A phenylalanine on one strand of the Clostridiaceae phage head closure protein marked the site examined here, among other hydrophobic side chains, an arginine and several lysines. The binder was a three-helix design of 80 residues that began with no reliable placement on this target. Nothing was tested at the bench: all structures and effects on binding were computed.

Target sequence: MGIRLDKIIKIQKHSVEQNENNFETEKWIDFKKFFASINNLYGREFWEAKSQHSEKTINFTIRYSKSLYDELKNKEGTKKYRIAWDNRTFDISFVDNIKYENKWINIKAIER

Starting binder sequence: SEFIELALESRQEVLQELKELPADGPDARKQAENLRKIFKNYVKAVDWDKDEELKEKKNKLEEEFKSVYDKKLDEIEALQ

The two are predicted to dock like this:
């Protein structure tokens, strides 16, 4: 199957602010929008994920963005960002710059 | 709408990538052809014809893309 960029997703960034009473509040602010291809796991990848209880992982494929990839490529980056789509939110587990070609990014994420 | 605006922005980015594509780089023709396919895909999920202003913006961008694309291919052939 070819890549169909037929959905719009939001990448959101985690932010911590103090409210007027000096308590920390957490919120997610919009970072950037992308057209994406959205696919669930199947075949061998599904069964490998099931052995680790992560079979509900969703693949989000987007065009490469240097600014996003630079934010996501380190270990803490995937904790600072999440995906919002269709009023659902997804925690990012893995980011792949396909073949290191800076053309396509595949993001694996699990709904919260 | 938000969908149409993102599609226009995404197509503009692909056009810019095509302009910056080195004609003397590896697989330059294949890379140009791939950018053209991506450019086309951003239009498939949108009914551009419902709004004459948006239809005109789409047509102008497509005309520019074709012009840049044809020129890029000429540059690639001239270097062979």
């Amino acid at each position: 199957m070819g890549i169909r960029l037929d959905k719009i997703i939001k990448i959101q960034k985690h932010s911590v602010e103090q409210n007027e009473n000096n308590f920390e509040t957490e919120k997610w602010i919009d970072f950037k929008k992308f057209f994406a291809s959205i696919n669930n796991l199947y075949g061998r990848e599904f069964w490998e994920a099931k052995s680790q209880h992560s079979e509900k992982t969703i693949n989000f494929t987007i065009r490469y963005s240097k600014s996003l990839y630079d934010e996501l490529k380190n270990k803490e980056g995937t904790k600072k960002y999440r995906i919002a789509w269709d009023n659902r939110t997804f925690d990012i587990s893995f980011v792949d710059n396909i073949k290191y070609e800076n053309k396509w990014i595949n993001i694996k994420a699990i709904e919260r | 709408s938000e969908f149409i605006e993102l599609a226009l922005e995404s197509r503009q980015e692909v056009l810019q990538e095509l302009k910056e594509l080195p004609a003397d780089g590896p697989d330059a023709r294949k890379q140009a052809e791939n950018l053209r396919k991506i450019f086309k895909n951003y239009v498939k999920a949108v009914d551009w014809d419902k709004d004459e202003e948006l239809k005109e913006k789409k047509n102008k961008l497509e005309e520019e893309f074709k012009s840049v694309y044809d020129k890029k291919l000429d540059e690639i052939e001239a270097l062979q």

## Variant 1: G25L, I38V and N41V

Together, G25L, I38V and N41V gave a better predicted binder, which became the current lead. The binder now had a defined position, with V38 of helix 2 against target R63, K103 and W104, and V41 against target L5 and W104. Compact, nonpolar valines plausibly suited the surface around the tryptophan. Binder L25, in a loop, made no lasting contact, although no single change could be credited or dismissed.

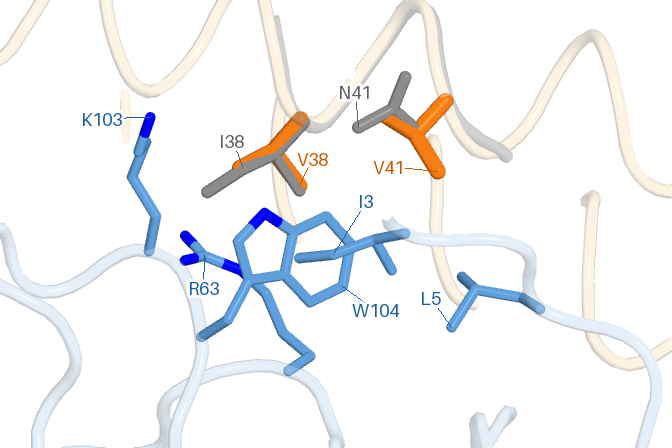
I38V and N41V near target I3, L5, R63, K103 and W104, with the old binder laid onto the new pose, old side chains gray, new ones orange and target residues blue. In every panel, a dashed line is a polar contact in that particular model; the text follows the consensus of the predictions, so the two can differ.

## Variant 2: F3R and Y42I

F3R with Y42I produced a far better predicted binder, and both changes were carried forward. In helix 1, F3 had rested against target D6, I8 and F35; R3 kept the F35 contact and hydrogen-bonded to the backbone of target L5 and D6. In helix 2, Y42 had touched target L5 and F35, whereas I42 met only F35.

Elsewhere, binder E13 gained a salt bridge to target R63, binder V14 settled against that arginine, and binder K37 reached target K103. The gain may therefore have reflected better seating of both helices.

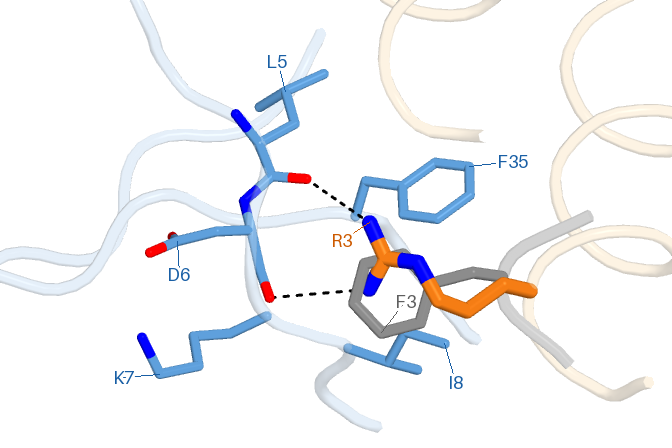
F3R beside target L5, D6, K7, I8 and F35.

## Variant 3: E2Y and L6K

The variant carrying E2Y and L6K was a far poorer predicted binder and could not be placed with confidence. Binder E2 had touched target I8 and paired with target K33, while binder L6 had lain against target I8, K33, F34 and F35. Losing the salt bridge or bringing a charge into this largely nonpolar patch could each explain the result.

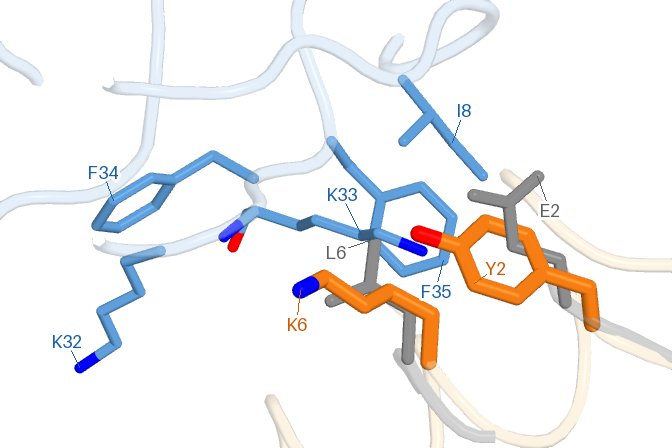
L6K and E2Y laid onto the earlier pose, with target I8, K32, K33, F34 and F35.

## Variant 4: R3L, L6F and V41L

Combining R3L, L6F and V41L made a much poorer predicted binder. Binder F6 and L41 kept their predecessors' partners, but L3 lay against target I8 and F35 without the arginine's backbone hydrogen bonds. Binder S10 gained contact with target F35, while binder E2 left target I8, E13 lost its salt bridge to target K32, and V14 left target R63. The added nonpolar packing apparently did not offset these losses along helix 1.

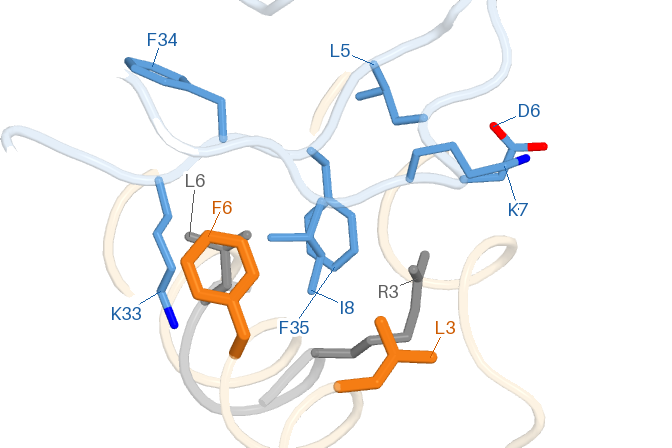
L6F and R3L with target L5, D6, K7, I8, K33, F34 and F35.

## Variant 5: R3F and S10F

With R3F and S10F, the design became a far poorer predicted binder with no dependable pose. Phenylalanine could not supply the hydrogen bonds of binder R3, yet it had allowed a defined pose in variant 1. That cast suspicion on binder position 10, where serine had only grazed target F35 and R63 and a ring may not have fitted.

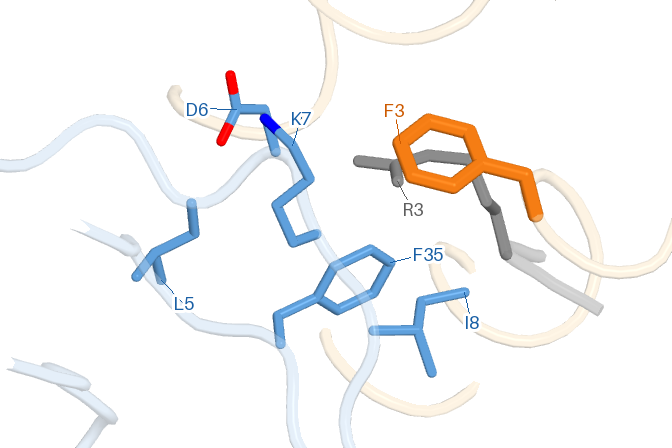
R3F near target L5, D6, K7, I8 and F35.

## Variant 6: R3Y, N34K and V38N

R3Y, N34K and V38N yielded a far poorer predicted binder whose position was uncertain. Binder N34 had hydrogen-bonded to the backbone of target E101 and touched target K103, which a lysine might repel. V38N put a polar amide where valine had met target R63, K103 and W104, and R3Y removed the backbone-binding arginine. Any of the three could have contributed.

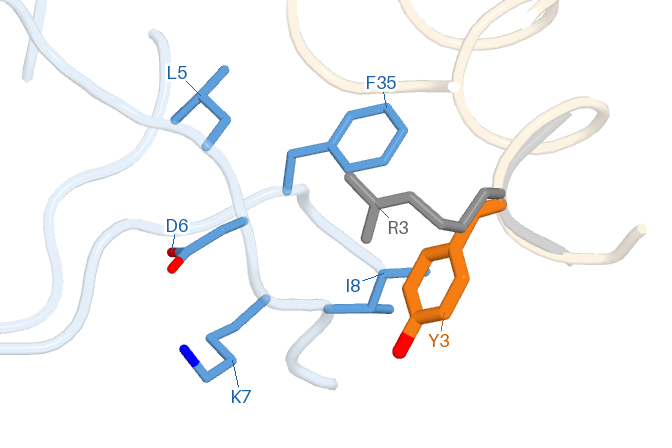
R3Y laid onto the earlier pose, with target L5, D6, K7, I8 and F35.

## Variant 7: R3D

R3D alone gave a far poorer predicted binder, again lacking a reliable pose. An aspartate side chain cannot donate the hydrogen bonds that arginine had made to the backbone of target L5 and D6. Its negative charge was probably also unfavorable near those carbonyls and the acidic side chain of target D6.

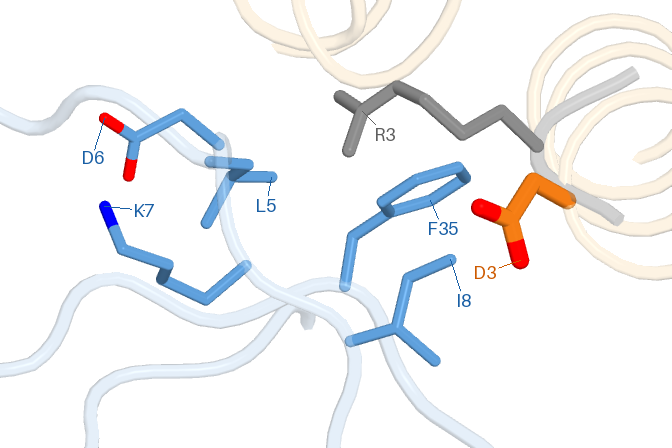
R3D beside target L5, D6, K7, I8 and F35.

## Variant 8: I42V

I42V left an about equally good predicted binder, and the current lead stayed. The shorter side chain lost target F35 and only brushed target R63, while binder R3 lost its hydrogen bond to target L5. Neither lost contact appeared essential.

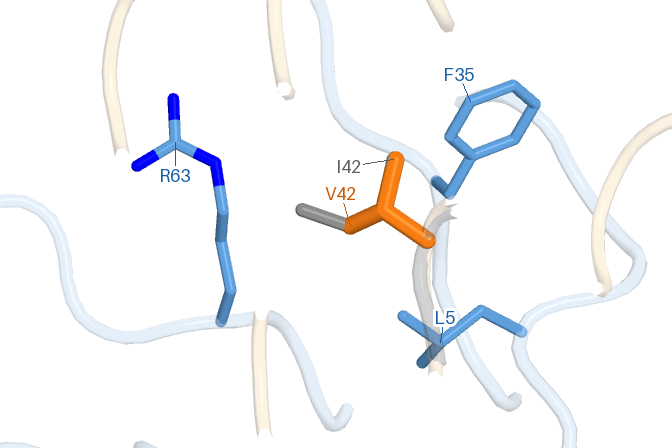
I42V with target L5, F35 and R63.

## Variant 9: L6I and N34D

Pairing L6I with N34D resulted in a poorer predicted binder. Binder I6 retained the leucine's partners. D34 still touched target K103, but it lost the backbone hydrogen bond to target E101 and set a negative charge near that glutamate.

Helix 1 contacts also shifted: R3 exchanged its backbone hydrogen bonds for packing against target I8, and S10 touched and hydrogen-bonded to target R63 as V14 lost it. Charge repulsion, this rearrangement or both may have been responsible.

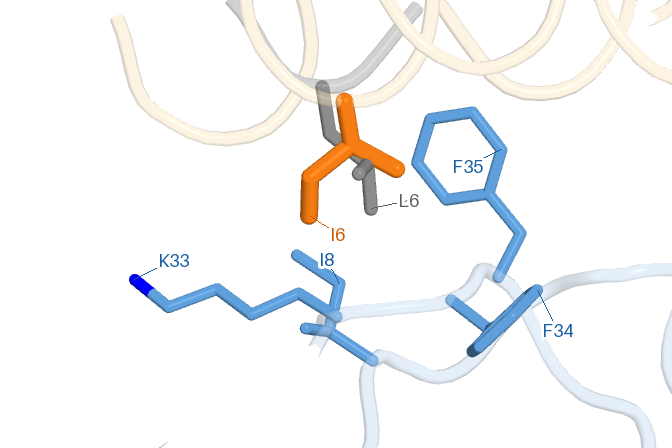
L6I against target I8, K33, F34 and F35.

## Variant 10: R3N and V41L

R3N and V41L made a comparable predicted binder and were not retained. Binder N3 touched target I8 in place of the arginine's contacts, and L41 stayed against target L5 and W104. Binder V46 gained target F35, while E2 lost target I8 and L6 lost target F34. Arginine at position 3 was thus replaceable, at least alongside L41, for reasons the contacts did not make clear.

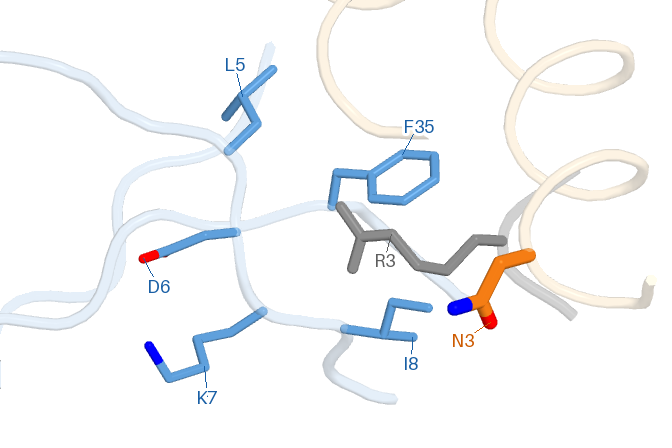
R3N near target L5, D6, K7, I8 and F35.

## Variant 11: R3Q and Q31N

The R3Q and Q31N variant was a poorer predicted binder. Binder Q3 only skimmed target I8 and F35, providing neither the arginine's hydrogen bonds nor the packing seen with asparagine. Binder position 31 remained marginal, lightly touching target N102 before and target E101 and N102 afterward. Position 3 seemed the likelier cause, but it was not isolated.

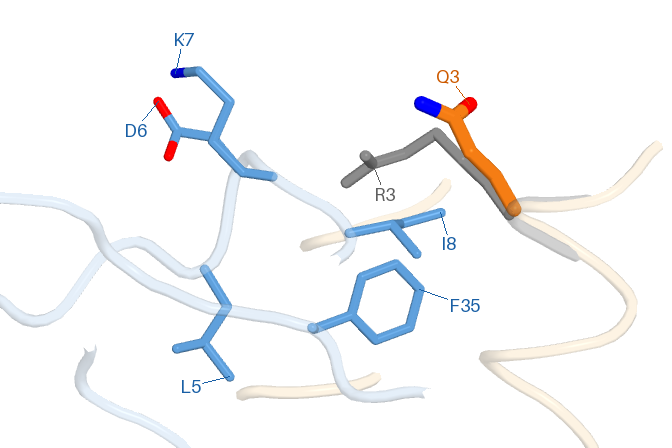
R3Q with target L5, D6, K7, I8 and F35.

## Variant 12: E13Y

On its own, E13Y produced a far poorer predicted binder. The glutamate had formed salt bridges with target K32 and R63; tyrosine instead lay against target R63 and S65 and hydrogen-bonded to the backbone of target Y64. Target R63 also lost its contact with binder V14 and its salt bridge with binder E17. The new contacts seemingly could not replace the charge pairing.

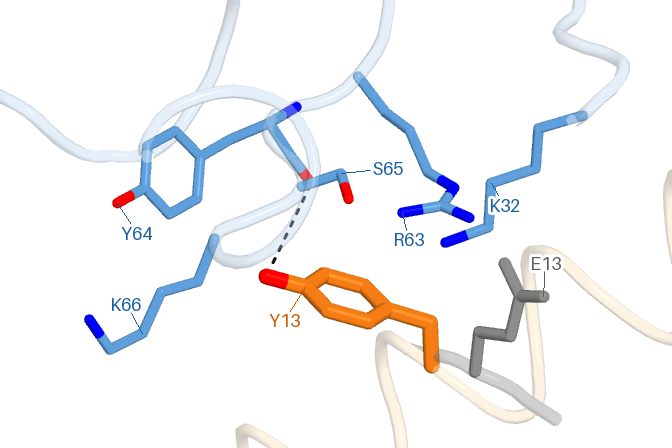
E13Y among target K32, R63, Y64, S65 and K66.

## Variant 13: E13R

Reversing the charge with E13R likewise gave a much poorer predicted binder. Both salt bridges disappeared, and R13 scarcely reached target F34. Binder V14 lost target R63, and binder N34 lost its hydrogen bond to target E101. Together with E13Y, this suggested that target K32 and R63 favored an acidic partner here.

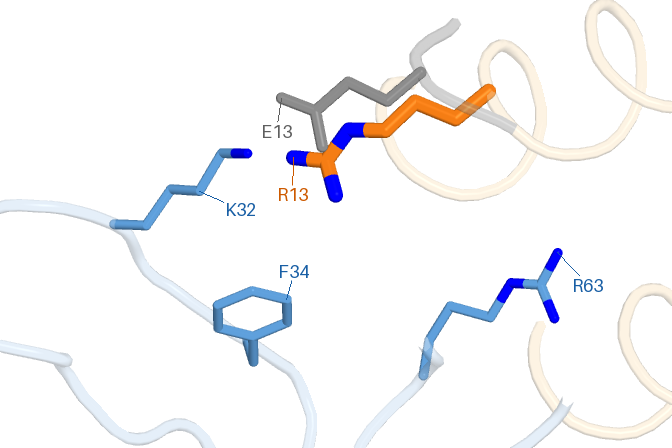
E13R beside target K32, F34 and R63.

## Variant 14: L79A

L79A made a better predicted binder and was taken into the current lead. Neither leucine nor alanine at this position, near the end of helix 3, held any steady contact with the target. The contacts did not explain the gain.

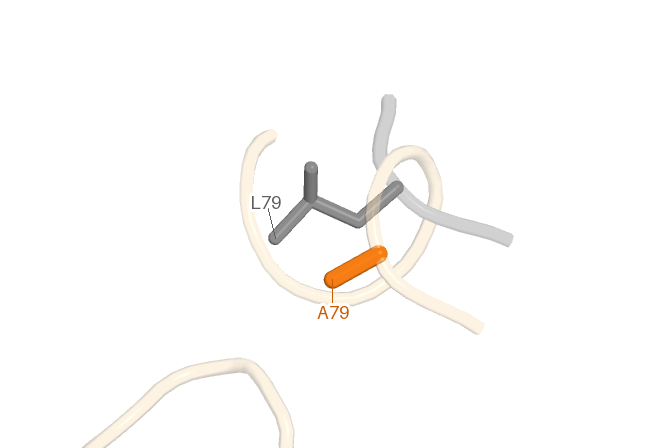
L79A, with no target residue close enough to draw.

## Variant 15: K37D and Y69F

After K37D and Y69F, the design was about as good a predicted binder as the current lead, which was kept. Binder K37 had lain against the like-charged target K103, and D37 preserved the packing while forming a salt bridge. Binder V46 gained target F35, and position 69 in helix 3 stayed out of contact. The new ion pair brought no evident benefit, perhaps because surface salt bridges compete with water.

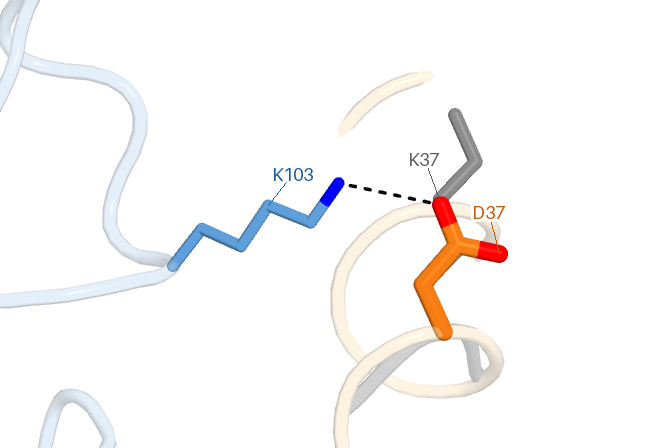
K37D next to target K103.

## Variant 16: L54Y

L54Y gave neither a clearly better nor a clearly poorer predicted binder and was not adopted. This helix 3 position had no persistent target contact before or after. Binder V46 gained target F35, while binder E2 lost target I8 and R3 lost its hydrogen bond to target D6, with little net effect.

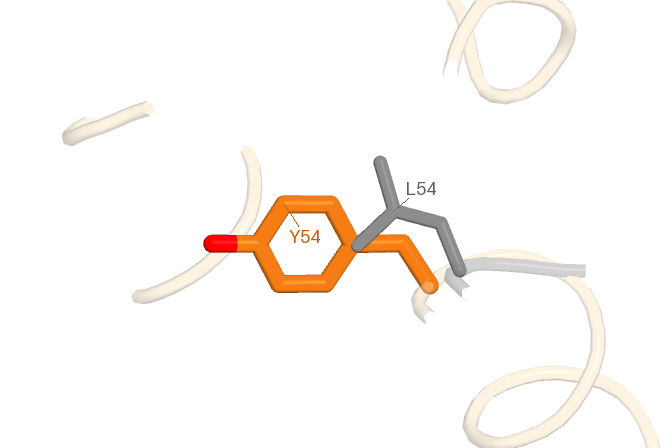
L54Y, with no target residue near enough to show.

## Variant 17: L6F

Tested alone, L6F yielded a similar predicted binder, leaving the current lead in place. The ring met target I8, K33, F34 and F35, as leucine had. Binder S10 gained target F35, and binder E2 lost both target I8 and its salt bridge to target K33. With L6F tolerated here and V41L tolerated in variant 10, the decline in variant 4 more likely came from R3L or from the combination.

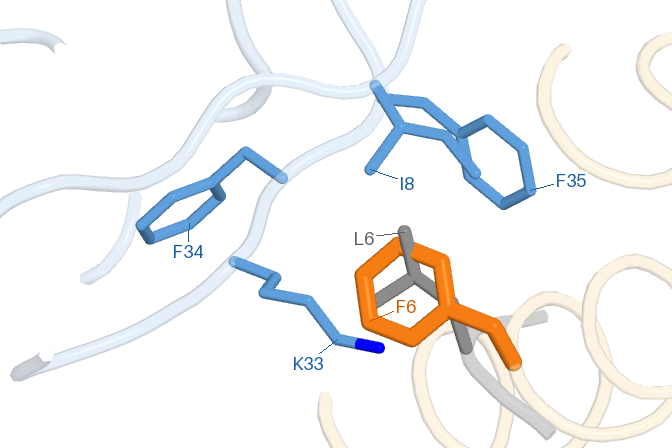
L6F against target I8, K33, F34 and F35.

## Variant 18: R3Y, E17Q and V38I

R3Y, E17Q and V38I together made a far poorer predicted binder that could not be positioned reliably. Binder E17 had formed a salt bridge with target R63 and a hydrogen bond to the backbone of target K66, and glutamine removed its charge. V38I added bulk where valine had met target R63, K103 and W104, while R3Y again removed the arginine. Both Y3 and I38 had appeared in earlier designs without a defined pose, but neither was tested alone.

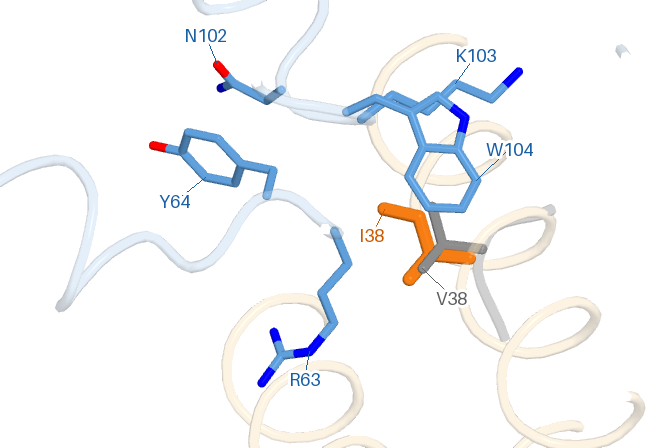
V38I laid onto the earlier pose, with target R63, Y64, N102, K103 and W104.

## Variant 19: D51S and S67A

D51S with S67A led to a poorer predicted binder. Neither binder position, one in a loop and one in helix 3, contacted the target steadily in either design. Binder E13 gained packing against target R63, while V14 lost that residue and I42 lost target F35. The effect was presumably indirect, and the contacts did not establish its cause.

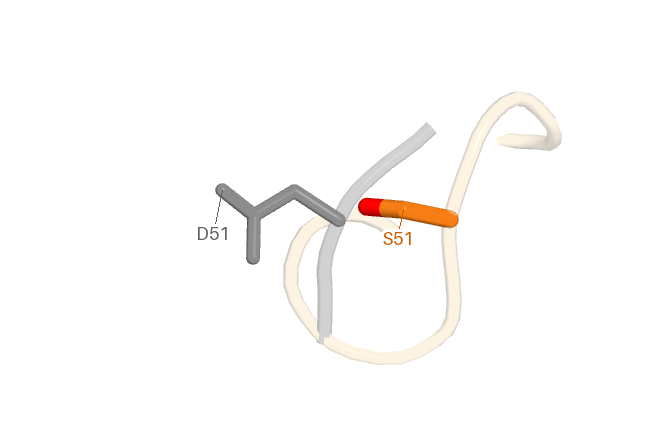
D51S, with no target residue within drawing range.

## The final design

The best design overall was variant 14, a far better predicted binder than the start, with a confidently modelled interface. It carried F3R, G25L, I38V, N41V, Y42I and L79A.

Final binder sequence: SERIELALESRQEVLQELKELPADLPDARKQAENLRKVFKVIVKAVDWDKDEELKEKKNKLEEEFKSVYDKKLDEIEAAQ

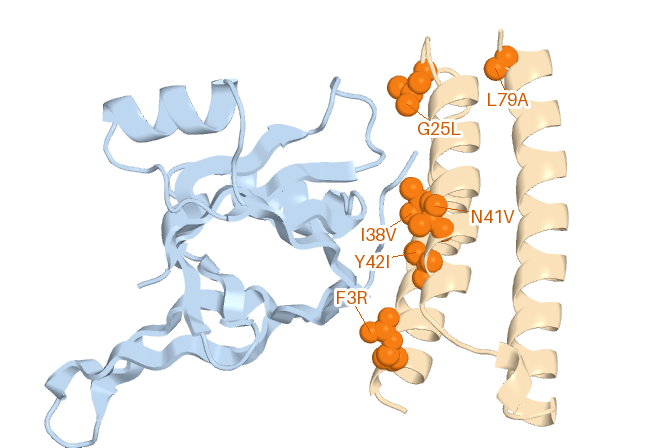
The whole final complex, with the target pale blue, the binder pale orange and side chains that differ from the start as orange spheres.

## What the predictions favored

The predictions favored two helices presenting nonpolar side chains flanked by polar partners. Binder L6, A7, I42 and A45 gathered around target F35, with phenylalanine tolerated at position 6 and valine at 42. Binder V38 and V41 covered target W104. Leucine at 41 was acceptable in one combination, whereas no design without valine at 38 had a reliable pose.

Among polar positions, single changes most clearly supported glutamate at binder position 13, facing target K32 and R63, where binder E17 added another salt bridge to R63. Arginine at position 3 suited the backbone of target L5 and D6, and only asparagine, alongside V41L, matched it. On helix 2, the neutral amides Q31 and N34 hydrogen-bonded to target N102 and the backbone of target E101, respectively.

The predictions most directly disfavored aspartate at binder position 3 and tyrosine or arginine at 13. Combined changes also argued, less certainly, against hydrophobic or aromatic residues at 3, lysine at 6, a large ring at 10 and either charge at 34.